# Nanobody design against the ribosomal processing cysteine protease Prp

Target, Prp from Eubacteriales: MIIVEIYRNKMNDIEKFVIRGHSGYARAGSDIVCAAVSSVSQAAVLGLTEVLGLKIGLKIEEDSGFKGSGPYLECILPSDLDSNFREKANILLQTMFLTIKSIEEQYSEYVQILEQEV

Starting nanobody, numbered sequentially along the chain: QVQLVESGGGLVQAGGSLRLSCAASGYTDRIYRMGWFRQAPGKEREGVAAMFFLDGSTLYADSVKGRFTISRDKGKNTVYLQMDSLKPEDTATYYCAADLLFGTPEERYHWGQGTQVTVSS

Predicted starting complex, target first:
């Protein structure tokens, strides 16, 4: 199962996300659920880093301590973003969230979103 | 914080069996997975078996497949490692580990103190 952890502040903005695990839908190379979630999250990261030019906290691991455990991606926004950049970053992050939520609705056995207020 | 307490290690003859247990306490609602690692003297720590708490799926190192079984008590945060057909190569300190949801880097992985398993010829 792919787990997507969403960290929101009191204003409902996304400040951090973590994506980890394998969907278990199909074998590596044929897993459309893994490919969809990976593509959406990578697009959000590129939007933050290359389009907005933000210095984000990023951590990527391929097999979190066990062969076959699946990847781990962690993305954290800078704590000192002004309101203009925070709004733009959240357009990207909310778009990512809604897209993954649509995937979760179709593939609920393979993807789960969990949210926490920070 | 999550605290992990291992038990069940000891000395056993080759071909014998042992059952390790690991009880998790504290902030256990956030457990993503629990499992076992082992480290022999002079070797790197290696993964042995893991159980993912959300869907119950399991992983095993190739060296233990078919001999070791990870299991969990329903409604408790205790995992077990049944180790059958033990070999001298299985001799190591066995560590219980927990990987948590919504952790910091320092809190993502929690380790027990380890339990010694010694398999004699």

All structures and binding outcomes here are computed predictions, not measurements.

## CDR2 and the margins of CDR3

The first mutant, L54F, replaces a CDR2 leucine that rests against the target's Ile3. It scores below the starting design, which remains the running best. The model cannot place it reliably, so one can only infer that the larger ring fits poorly in this setting.

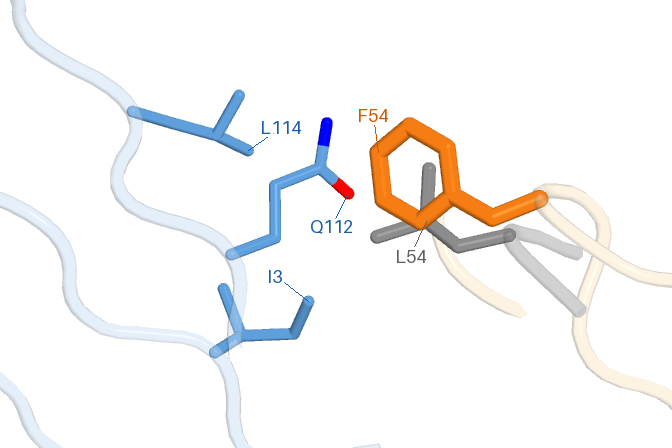
L54F near target Ile3, Gln112 and Leu114, with the old side chain gray, the new one orange and target residues blue. Here and below, any dashes link polar atoms that lie close in one sampled model; the discussion ignores those that don't recur across predictions.

E106D shortens a CDR3 glutamate that has no lasting contact with Prp. The mutant scores level with the running best and is not kept. Aspartate stays clear of the target too, which probably explains the indifference.

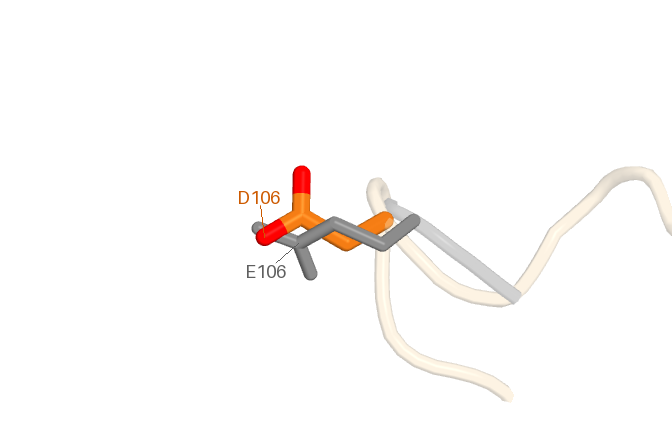
E106D, with no target residue close enough to draw.

L54F/P105A pairs the same replacement beside target Ile3 with removal of a CDR3 proline that makes no steady contact. It underperforms in silico and has no dependable pose. Ala105 evidently does not rescue Phe54.

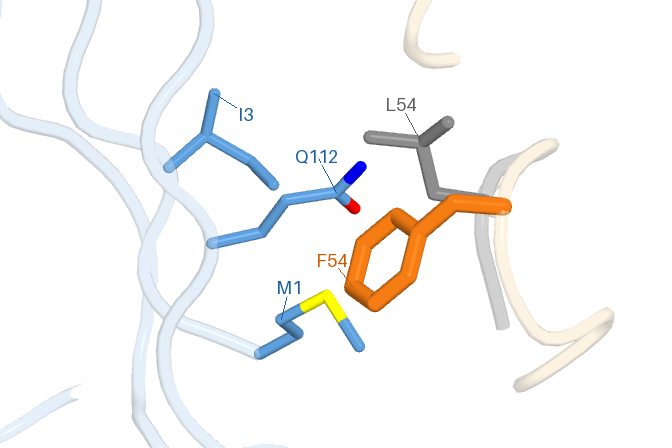
L54F overlaid on the earlier pose, near target Met1, Ile3 and Gln112.

## CDR1 and its neighboring contacts

Y32F/F52Y takes the hydroxyl from CDR1's Tyr32, which lies against target Arg20, and adds one to CDR2's Phe52, which touches target Ser69. By the model, this mutant is less likely to bind. Its placement is uncertain, and either replacement could be responsible.

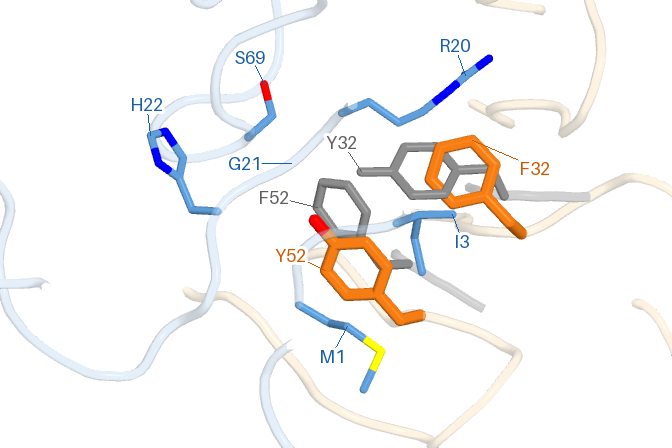
Y32F/F52Y near target Ile3, Arg20, Gly21 and Ser69.

In L54I/Y109Q, the leucine on target Ile3 becomes its β-branched isomer, and a CDR3 tyrosine that grazes target Ser64 becomes glutamine. The pair is computed to be strongly unfavorable, and no clear pose emerges. Altered shape at 54 or lost hydrophobic surface at 109 might be the cause.

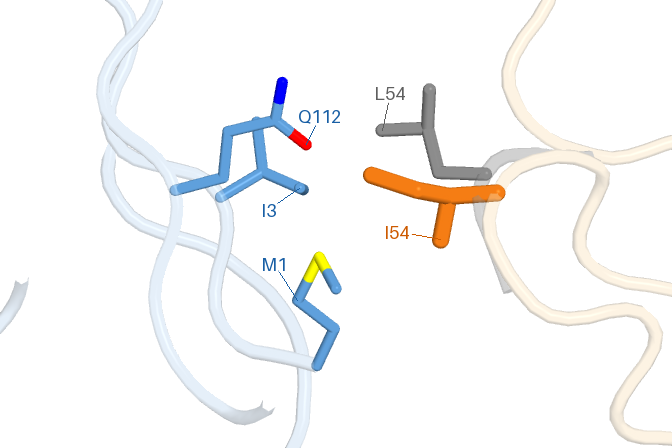
L54I overlaid on the earlier pose, near target Met1, Ile3 and Gln112.

Y32L/L59N removes the ring beside target Arg20 and puts a polar amide in place of CDR2's Leu59, which covers target Gly68 and Ser69. It scores far below the running best, with an unresolved interface. Both replacements plausibly weaken packing, but their effects cannot be separated.

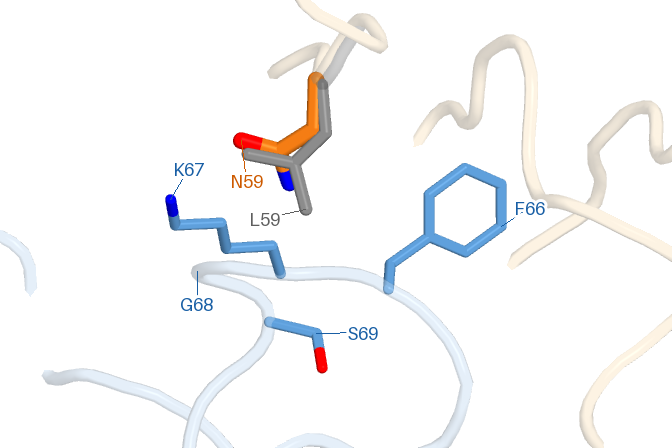
L59N overlaid on the earlier pose, near target Phe66, Lys67, Gly68 and Ser69.

Y32F alone removes just the hydroxyl from the tyrosine against target Arg20. The mutant is much less likely to bind, by the model, and lacks a reliable pose. The hydroxyl therefore seems to matter, although no hydrogen bond to the target explains why. This replacement could account for the decline with Y32F/F52Y.

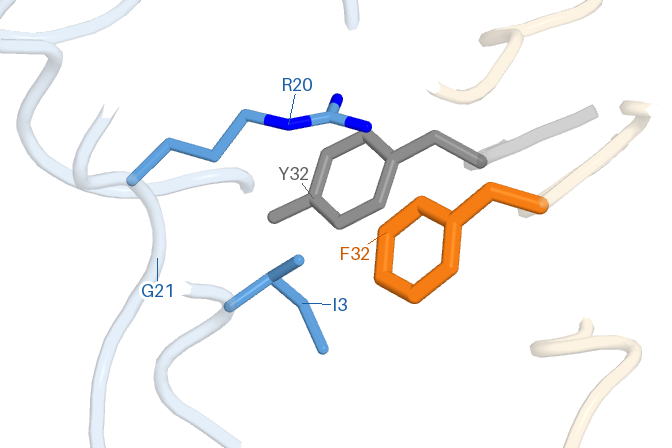
Y32F near target Ile3, Arg20 and Gly21.

R33A/L54F trims a CDR1 arginine that hydrogen-bonds to the backbone of target Ser64, and again enlarges the leucine on target Ile3. It outperforms the starting design by a wide margin in silico and becomes the running best. Ala33 makes no stable contact, while Phe54 spreads over the target's Met1, Ile3, Gln112 and Leu114, a largely hydrophobic patch suited to a ring.

Since L54F alone is unfavorable, R33A makes the difference between those two mutants. Perhaps the long, charged arginine hinders seating more than its hydrogen bond helps. R33A is not tested alone, so Phe54's share is unknown.

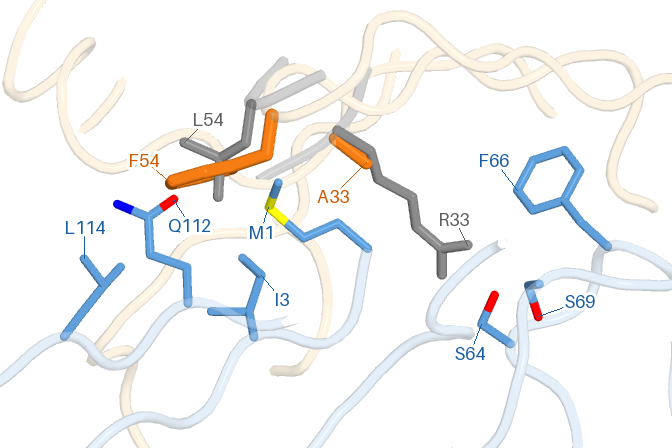
R33A/L54F near target Met1, Ile3, Ser64, Phe66, Gln112 and Leu114.

Y32H/F54A changes the tyrosine now touching target Ile3 and Arg20, and strips the ring from the Met1, Ile3, Gln112 and Leu114 patch. The combination is computed to be highly unfavorable, leaving the pose in doubt. Alanine probably cannot cover that patch, but every mutant that replaces Tyr32 has declined, so histidine is suspect too.

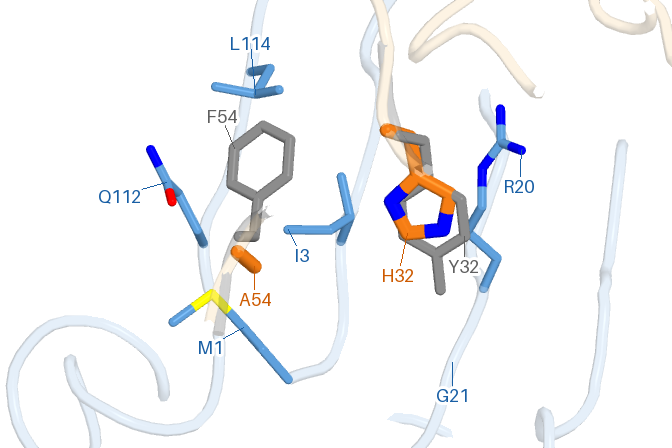
Y32H/F54A overlaid on the earlier pose, near target Met1, Ile3, Arg20 and Leu114.

## CDR3 against the target's strands

R108S removes a CDR3 arginine that forms a salt bridge with target Glu61 and leans on Tyr72, while sitting near the like charge of target Arg20. It scores far below the running best and cannot be docked with confidence. The arginine's reach and charge pairing apparently outweigh any repulsion.

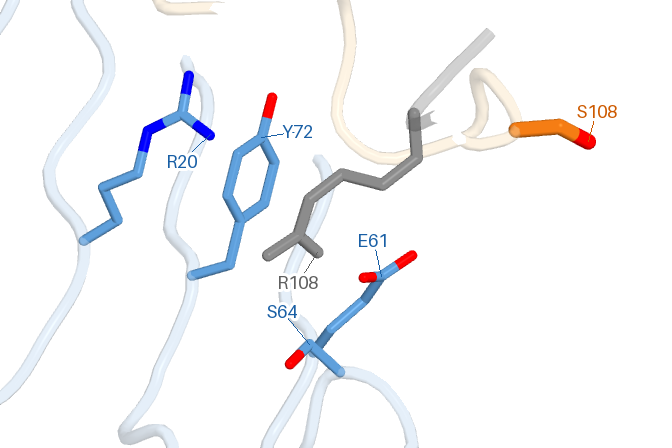
R108S overlaid on the earlier pose, near target Arg20, Glu61, Ser64 and Tyr72.

F52M/F102Y swaps the ring on target Ser69 for methionine and adds a hydroxyl to CDR3's Phe102. That phenylalanine nestles among the target's Glu5, Tyr7, Leu114, Glu115 and Gln116, with a backbone hydrogen bond to Glu5. The mutant underperforms badly in silico, without a settled pose. The hydroxyl may crowd a snug site, or methionine may pack less well than a ring.

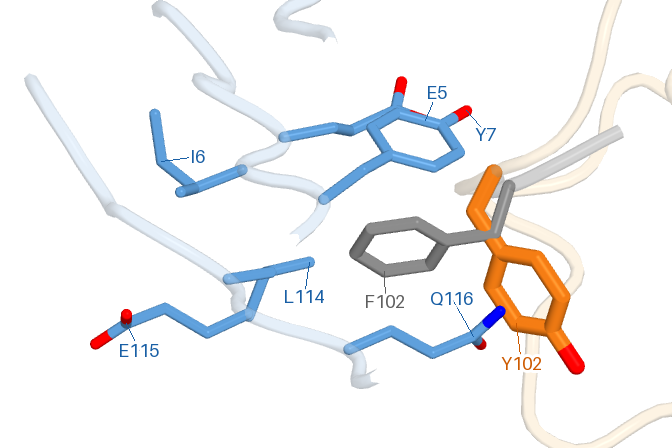
F102Y overlaid on the earlier pose, near target Glu5, Tyr7, Leu114, Glu115 and Gln116.

F102R puts a positive charge in place of that same ring, between target Glu5 and Glu115. The model rates it much less likely to bind and finds no trustworthy pose. Despite the nearby acids, the site seems to favor a flat, nonpolar side chain.

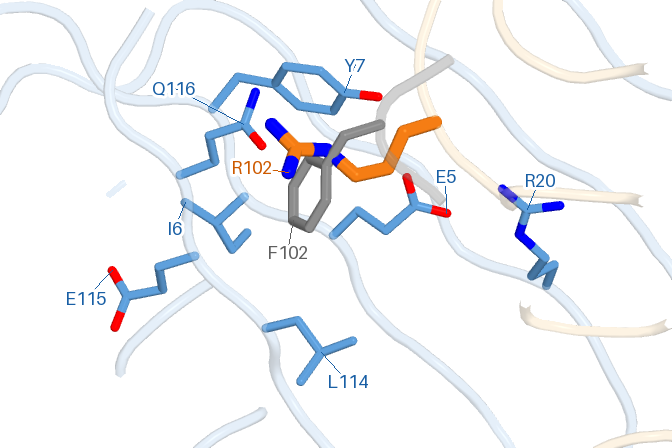
F102R overlaid on the earlier pose, near target Glu5, Tyr7, Leu114 and Glu115.

## Around the target's Ser64–Phe66 loop

Y109F removes the hydroxyl from a CDR3 tyrosine that, in the running best, hydrogen-bonds to the backbone of target Ser64. It scores above that design and is carried forward. Phe109 lies against target Gly65 and Phe66, and the binder's Ala33 now meets Phe66 as well. Binder Arg30 loses a hydrogen bond to target Gln116, and binder Leu59 leaves Ser69. Nonpolar enclosure of Phe66 appears to be worth more than the lost contacts.

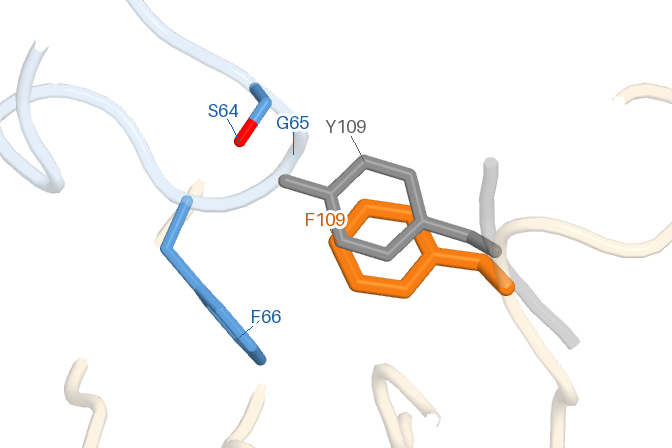
Y109F near target Ser64, Gly65 and Phe66.

A33F/R108A enlarges the alanine touching target Phe66 and truncates Arg108, now hydrogen-bonded to target Ser64 and close to the positive Arg20 and Lys59. This is computed to be very unfavorable, and the pose is unreliable. Given R108S, losing the arginine may be explanation enough, leaving Phe33's effect unknown.

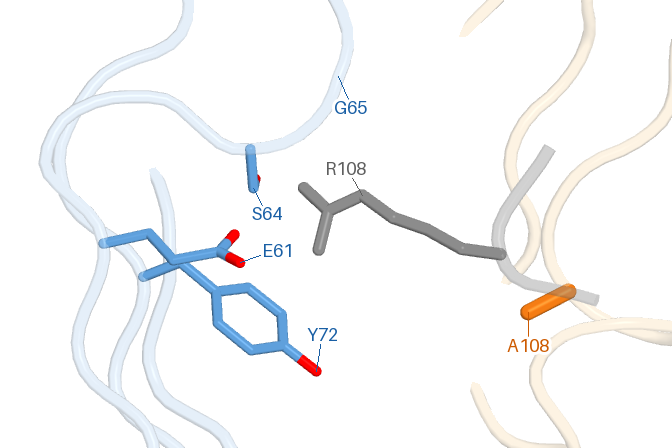
R108A overlaid on the earlier pose, near target Glu61, Ser64, Gly65 and Tyr72.

P105A replaces the CDR3 proline, which now just brushes target Glu74. The mutant is computed to be roughly neutral and is not adopted. Ala105 has no persistent contact, suggesting that the proline contributes little.

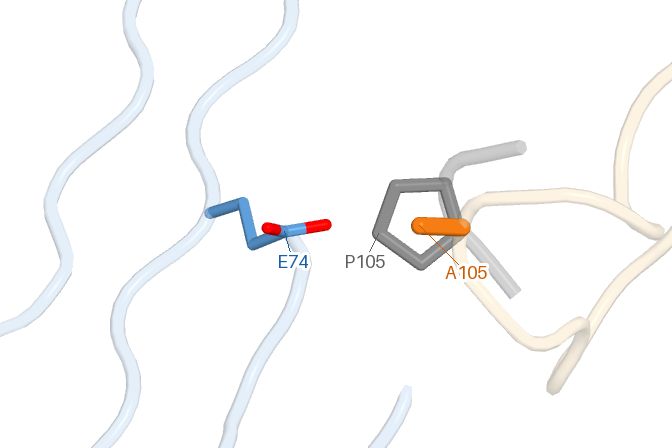
P105A near target Glu74.

G56D/F109L adds an acid at a CDR2 glycine with no steady contact, and exchanges the ring on target Gly65 and Phe66 for leucine. It outperforms the running best in silico and takes its place. Asp56 stays off the target, while Leu109 keeps the same partners. An aromatic ring thus seems unnecessary at 109, but the contacts do not reveal which replacement brings the gain.

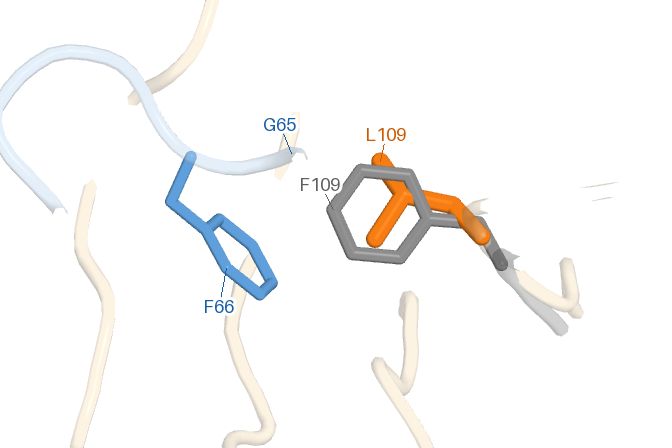
F109L near target Gly65 and Phe66.

## The interface as a whole

The best design carries R33A/L54F/G56D/Y109L, scores far above the start and has a confidently predicted interface.

Its sequence: QVQLVESGGGLVQAGGSLRLSCAASGYTDRIYAMGWFRQAPGKEREGVAAMFFFDDSTLYADSVKGRFTISRDKGKNTVYLQMDSLKPEDTATYYCAADLLFGTPEERLHWGQGTQVTVSS

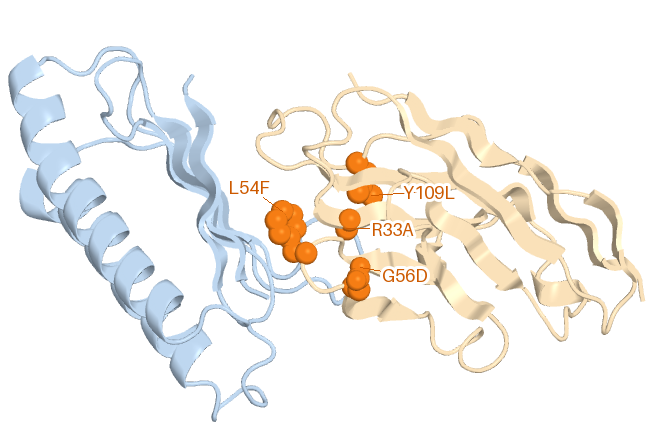
The whole final complex, with the target pale blue, the binder pale orange and side chains that differ from the start as orange spheres.

The predictions favor nonpolar side chains around the target's Phe66: Leu or Phe at binder position 109 and a small Ala33, alongside Phe37, Ala50 and Ala97. Binder Phe52 and Leu59 meet the same loop at Ser69 and Gly68, though neither is tested alone.

On the target's strands, they favor the binder's Phe102 by Tyr7 and Leu114, Tyr32 against Ile3 and Arg20, and Arg108 reaching Glu61 and Tyr72. Phe54 suits the patch around target Ile3 when paired with Ala33. Binder Asp99 and the Leu100 backbone also hold target Arg20, a pairing no mutant probes.

The model argues against removing Tyr32's hydroxyl, shortening Arg108, putting arginine at 102, or combining Phe54 with Arg33. Hydrogen bonds from binder positions 33 and 109 to the target's Ser64 backbone appear expendable, and modest changes at 105 and 106 make little predicted difference.